Interviewer: The target is a TonB C-terminal domain-containing protein from Burkholderiales.

Target sequence: MKKLLLATAILVSSFSAFASEVAPAVDKQTCEKPVYPKSALMNEETGTVVLSVLIGPDGAVVDSKVEKSSGSKALDKATQKIYSSCKFKPGAKDGKPQQAWTKLEYVWSLS

Starting nanobody, numbered sequentially: QVQLVESGGGLVQPGRSLRLSCAASGYTDDFILMAWYRQAPGKQRELVASIFIRGRTRYADSVKGRFTISRDNGKNTVYLQMNSLKPEDTAVYYCNVDVNEYWGQGTQVTVSS

This is the structural model for those sequences.
């Protein structure tokens, strides 16, 4: 009597059906050239600005807010002006463009 | 548009001096901060010295006591007096104004041992 043990390999394809979300992305080459504000230079003000920028499904800047101030209102405002001038690739959910926030960081340094 | 033209570079022996100049043209506004940077082959560009419109200066530790930055506000011109030159000072020297992205062609300084 031949006993054939067929091991049935169950192919468990655990396809995790996560929604694909892509955050908006800046095209830095499209941004206005950064200009150090004269008042900030005079006062030797430096620092890091963190913005949240709301990007529409067409890649347009809809809104922005300062998440982390540099400690200088002039530097914070200049950072918002720079990123409002940029073109963005819009965010997407499952390949469809959507309005979404993205975070951006800018460092103002004298060195 | 702002145009930056560096001059005064050359080949010199160790211990000698050079004076660099940079004329900024294209606009009438005074620059608040004028600076010299340098870049040696295979290295990142570094600040050498800077001078504010009212004369406050900063120097890299490697050049303190040997280099002197000065400016002529009437001419929008910045100078770098480089004394006691060492082989380690060999680089292309660039001027910069108001922490802008403008970089001239630079001027080569070579200190041959």

Designer: All structures and effects here are predictions, and none rests on a binding measurement.

Interviewer: The first mutant combines F52N and I53M in CDR2. Phe52 lies against the target's Glu44, and Ile53 against its Met42. What happens?

Designer: Predicted affinity falls sharply, and no reliable binding pose emerges. Small, polar asparagine may cover less surface than the ring, but the replacements can't be judged separately.

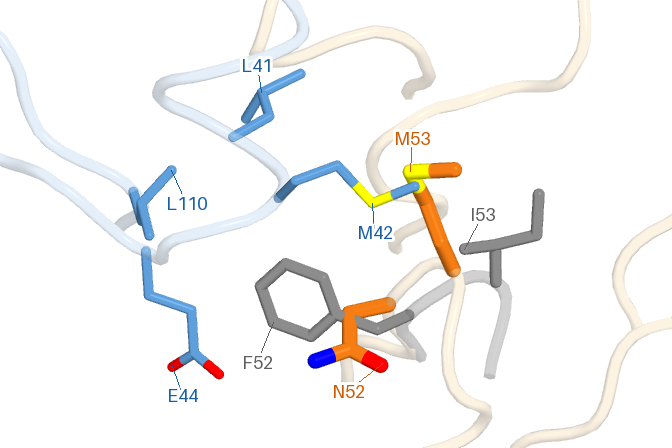
F52N and I53M overlaid on the earlier pose near target Met42 and Glu44, with old side chains gray, new ones orange and target residues blue. Each close-up shows one of several predicted models, with close polar atoms joined by dashes; only those that persist from model to model count as bonds in the text.

Interviewer: What about I53M with I32F? Ile32, in CDR1, rests on the target's helical residues Lys38, Leu41 and Met42.

Designer: This mutant is predicted to bind much more weakly, with its placement uncertain. A rigid ring may fit that patch poorly, though I53M could also be responsible.

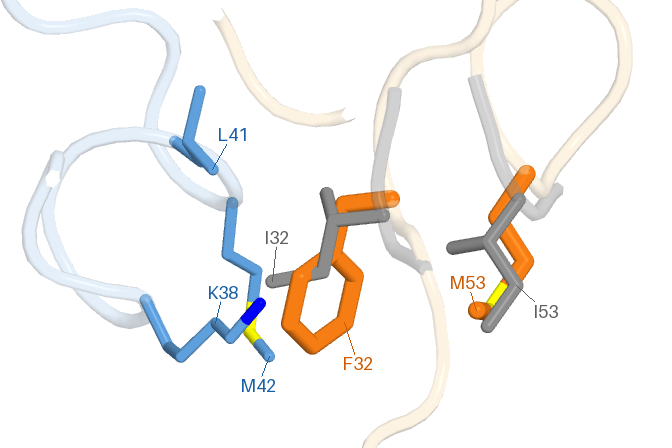
I32F and I53M beside target Lys38, Leu41 and Met42.

Interviewer: And I53W alone, at that contact with target Met42?

Designer: It is expected to reduce affinity. Tryptophan still meets Met42, so the extra bulk apparently offers no better fit than isoleucine.

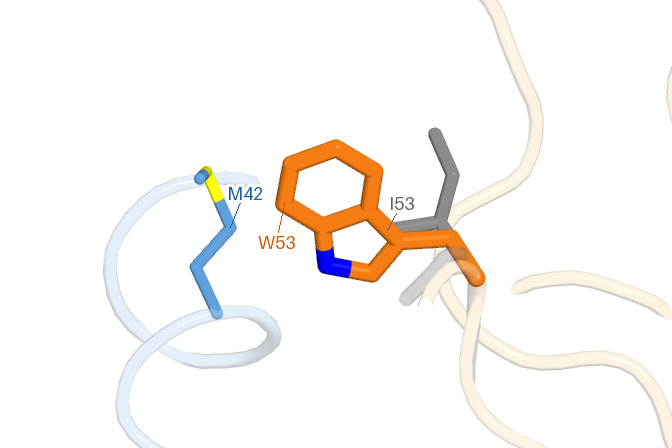
I53W beside target Met42.

Interviewer: Next come R56Y in CDR2 and D98Y in CDR3. Arg56 forms a salt bridge with target Glu44, while Asp98 forms one with Lys38 and touches Leu41.

Designer: The pair is predicted to impair binding. Tyr56 only grazes Glu44. Tyr98 packs against the target's Tyr36, Leu41 and Leu110 and makes a backbone hydrogen bond with Tyr36, but binder Val99 loses its contact there. The new contacts, including a bridge from binder Asp29 to Lys38, seemingly don't repay the losses.

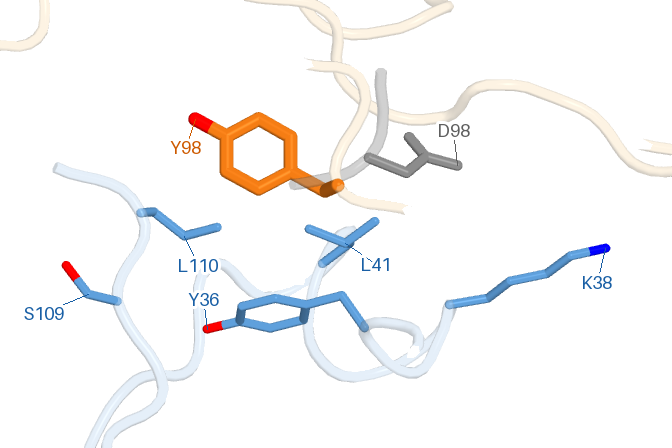
D98Y among target Tyr36, Lys38, Leu41 and Leu110.

Interviewer: What does N100K do in CDR3, where Asn100 just brushes target Pro34?

Designer: Predicted affinity rises, and this mutant becomes the reference. Lys100 has no lasting contact with the target, so the contacts don't explain the gain.

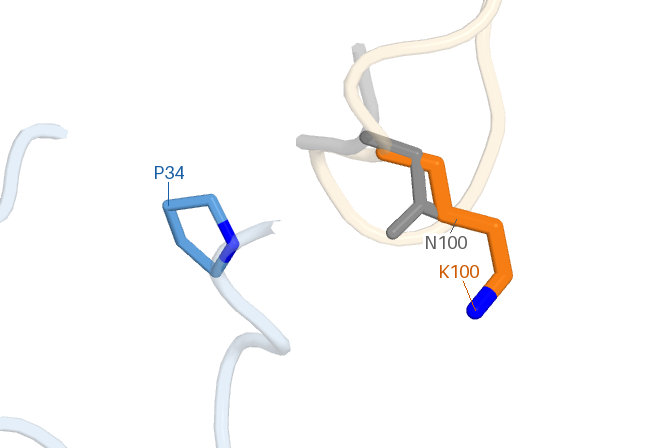
N100K near target Pro34.

Interviewer: On that background, take I32Y with F52L. Ile32 sits on the target's Lys38, Leu41 and Met42, and Phe52 on its Glu44.

Designer: Together they are predicted to be very harmful, leaving no dependable pose. Tyrosine may crowd the helix, but this pair can't establish which replacement is at fault.

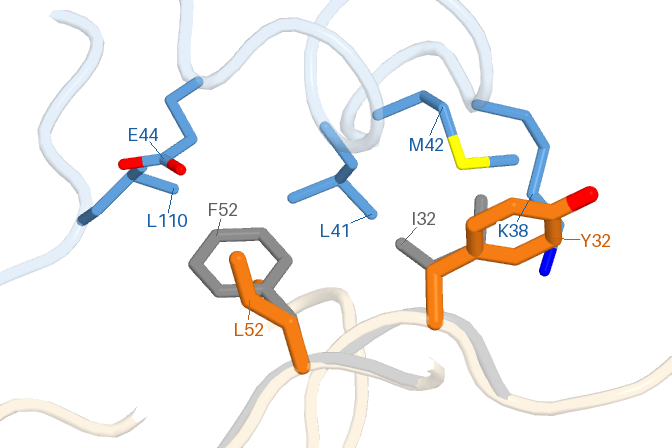
I32Y and F52L overlaid on the earlier pose near target Lys38, Leu41, Met42 and Glu44.

Interviewer: Suppose the same helix contact takes a charge, with I32E?

Designer: That is expected to reduce affinity greatly, and the binder finds no convincing position. Although target Lys38 is nearby, a carboxylate is probably costly to bury against Leu41 and Met42.

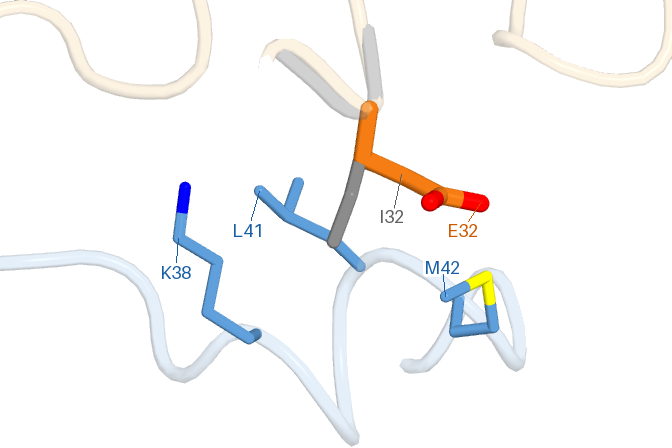
I32E overlaid on the earlier pose near target Lys38, Leu41 and Met42.

Interviewer: How about I53T with V99Y? In the reference, Ile53 only skims target Met42, and Val99, in CDR3, leans on target Tyr36.

Designer: Predicted affinity falls steeply, and the pose is unresolved. Threonine offers less nonpolar surface and tyrosine needs more room than valine, so either might disturb the fit.

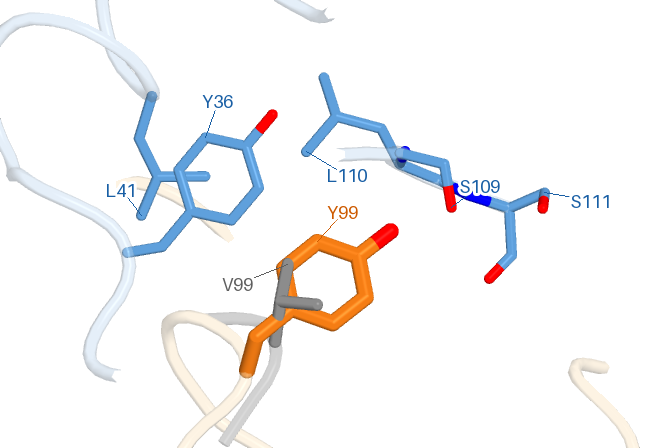
V99Y near target Tyr36, Leu41 and Leu110.

Interviewer: And two leucines, D98L and V99L? Asp98 now touches just Leu41 on the target, and Val99 touches Tyr36.

Designer: The mutant is predicted to bind far more weakly, without a trustworthy pose. Greasier side chains evidently aren't enough here; the loop may depend on the acid or on valine's compact shape.

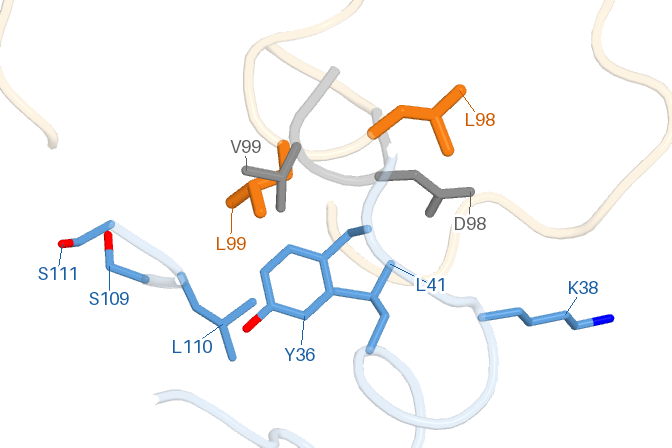
D98L and V99L near target Tyr36, Lys38 and Leu41.

Interviewer: What if Asp98, against target Leu41, is lengthened with D98E?

Designer: That is predicted to be harmless but no real help, so the reference stays. Glu98 keeps the Leu41 contact and forms a salt bridge with target Lys38, while binder Arg58 loses its bridge to target Glu44. The changes may cancel.

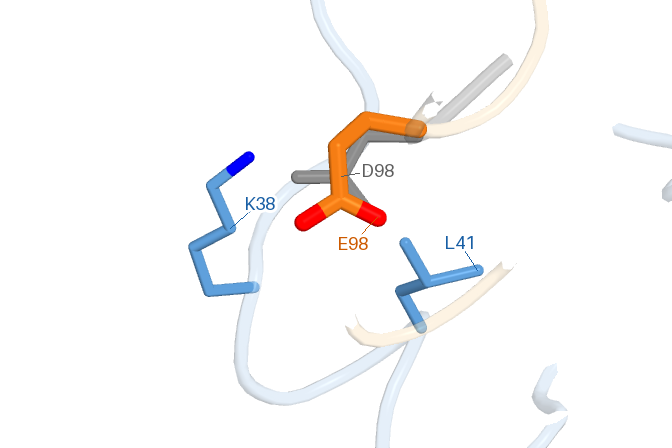
D98E beside target Lys38 and Leu41.

Interviewer: Next are L33R in CDR1 and E101W in CDR3. Leu33 hardly reaches the target's Leu41 and Leu110, and Glu101 rests on its Pro34.

Designer: This pair is expected to enhance affinity greatly, and it becomes the reference. Arg33 packs against both leucines and hydrogen-bonds to the Leu110 backbone, while Trp101 lies against target Lys33. Arginine's long stem and polar tip plausibly suit that mixed surface, and an indole ring can cover lysine's hydrocarbon chain. Neither replacement can take the credit alone.

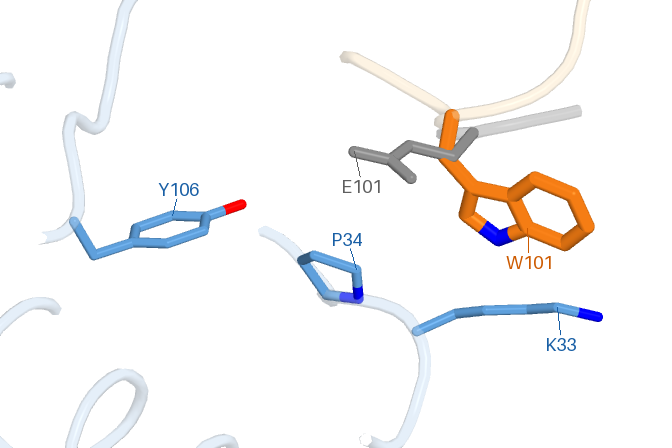
E101W near target Lys33, Pro34 and Tyr106.

Interviewer: What does I32Y do by itself now, with Ile32 still on the target's Lys38, Leu41 and Met42?

Designer: Predicted affinity falls. Tyr32 keeps Lys38 and Met42 but misses Leu41, and binder Ile53 loses its packing on Met42. Compact, branched isoleucine seems to match this helix better than a ring or a charge.

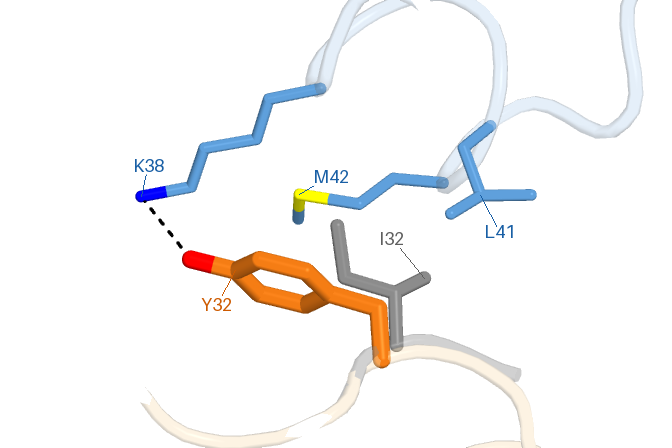
I32Y beside target Lys38, Leu41 and Met42.

Interviewer: Then R58I in CDR2, with W101K? Arg58 has a salt bridge to target Glu44, and Trp101 covers target Lys33.

Designer: They are predicted to impair binding severely. Ile58 makes no consistent contact, and Lys101 merely brushes target Val35. Losing both the charge pair and the aromatic cover is the likely cause.

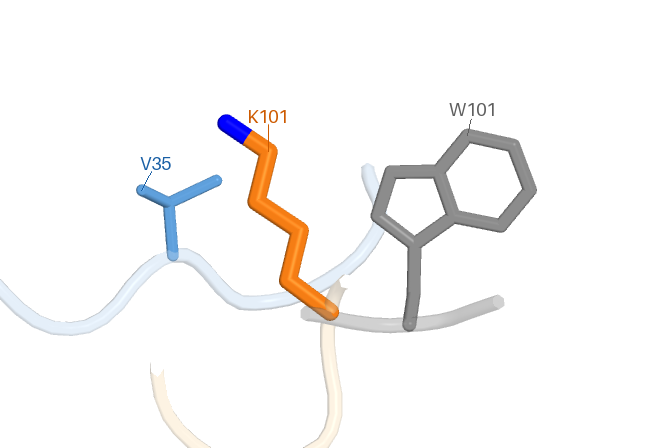
W101K near target Val35, with the old binder overlaid on the new pose.

Interviewer: Consider F31L in CDR1 with F52L. Phe31 has no stable target contact, while Phe52 lies on the target's Leu41 and Glu44.

Designer: The mutant is predicted to bind more tightly and is the new reference. Leu31 stays clear of the target, and Leu52 keeps only Glu44. Binder Arg58 gains packing on Glu44, and framework Tyr37 hydrogen-bonds to the backbone of target Leu110. Smaller side chains may let these neighbors settle, though neither replacement is isolated. The earlier loss with F52L may therefore reflect its partner, I32Y, or the different background.

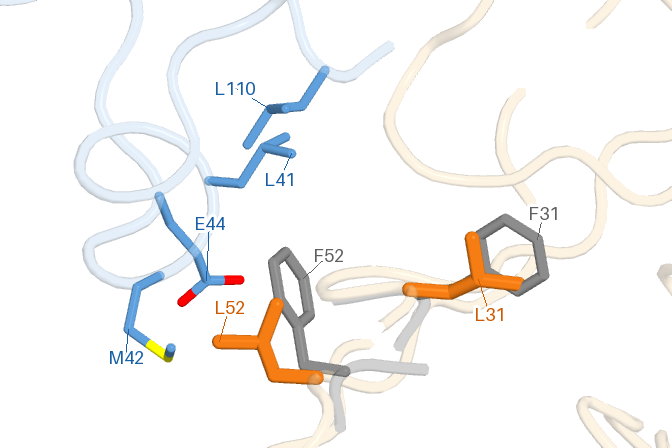
F52L and F31L, with target Leu41, Met42, Glu44 and Leu110.

Interviewer: What about R56Q and R58Y, where both arginines form salt bridges with target Glu44?

Designer: That is expected to reduce affinity. Neither Gln56 nor Tyr58 holds on to the target, which suggests that Glu44 favors positively charged partners.

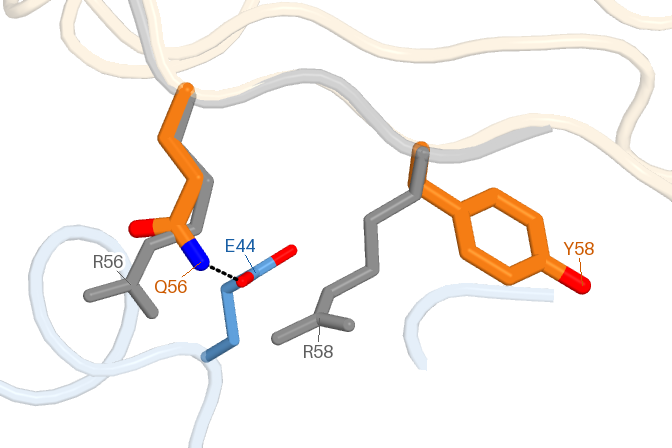
R56Q and R58Y near target Glu44.

Interviewer: And V99F with W101A? Val99 sits against the target's Tyr36, and Trp101 against its Lys33.

Designer: Predicted affinity falls a long way. Phe99 keeps Tyr36 and adds target Leu110, but Ala101 scarcely reaches Lys33, and binder Arg33 slips off target Leu41. Removing the indole probably costs packing, and the bulkier Phe99 may displace its neighbors.

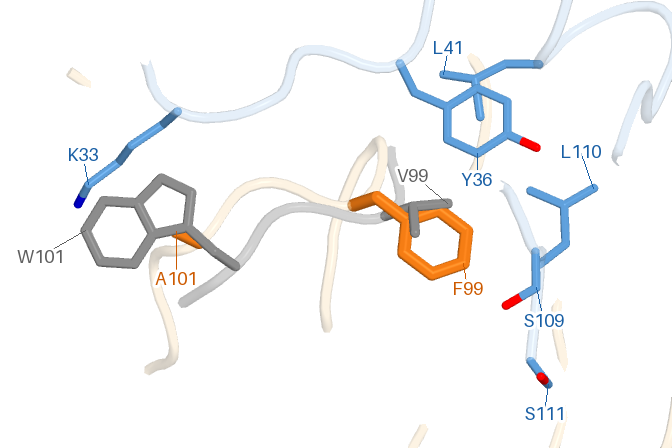
V99F and W101A near target Lys33, Tyr36, Leu41 and Leu110.

Interviewer: What happens with the reversion K100N, given that Lys100 has no regular target contact?

Designer: Predicted affinity is about unchanged, and the reference keeps Lys100. Asn100 also makes no steady contact, so lysine's earlier advantage seems to depend on the background.

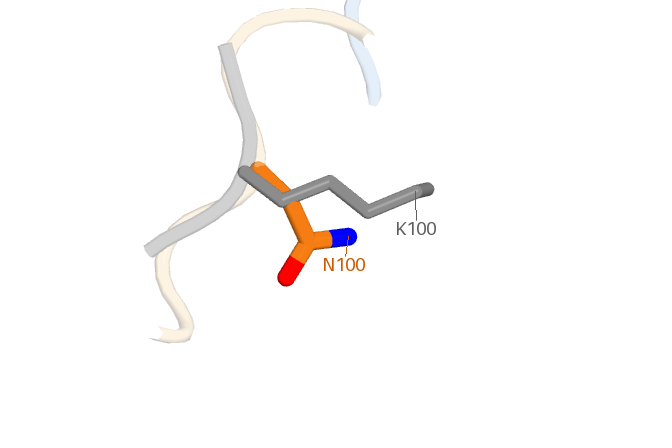
K100N, with no target residue close enough to show.

Interviewer: Which design is best overall?

Designer: The one carrying F31L, L33R, F52L, N100K and E101W. It is predicted to bind much more tightly than the starting nanobody, with a confidently modelled interface.

Its sequence: QVQLVESGGGLVQPGRSLRLSCAASGYTDDLIRMAWYRQAPGKQRELVASILIRGRTRYADSVKGRFTISRDNGKNTVYLQMNSLKPEDTAVYYCNVDVKWYWGQGTQVTVSS

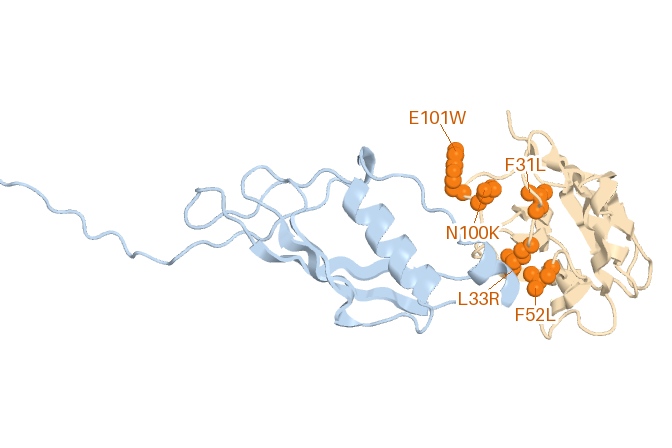
The final complex, with the target pale blue, the binder pale orange and side chains that differ from the start as orange spheres.

Interviewer: So what does this target want from a binder?

Designer: The predictions favor compact, nonpolar side chains on the target's helix: Ile32 against Lys38, Leu41 and Met42, and Ile53 against Met42. At target Glu44 they favor the positive charges of Arg56 and Arg58, with Leu52 alongside. At the target's C-terminal end, they favor a long side chain that both packs and hydrogen-bonds, as Arg33 does with Leu110, supported by framework Tyr37 and Leu47 against Ser111.

In CDR3, they favor either acid at position 98, a small valine at 99 against target Tyr36, and a broad aromatic at 101 against target Lys33. Position 100 accepts lysine or asparagine.

They disfavor a ring or an acid at binder position 32 and tryptophan at 53. Enlarging Val99, removing the arginines at Glu44 and giving up Trp101 also look unfavorable, though that evidence comes only from paired replacements.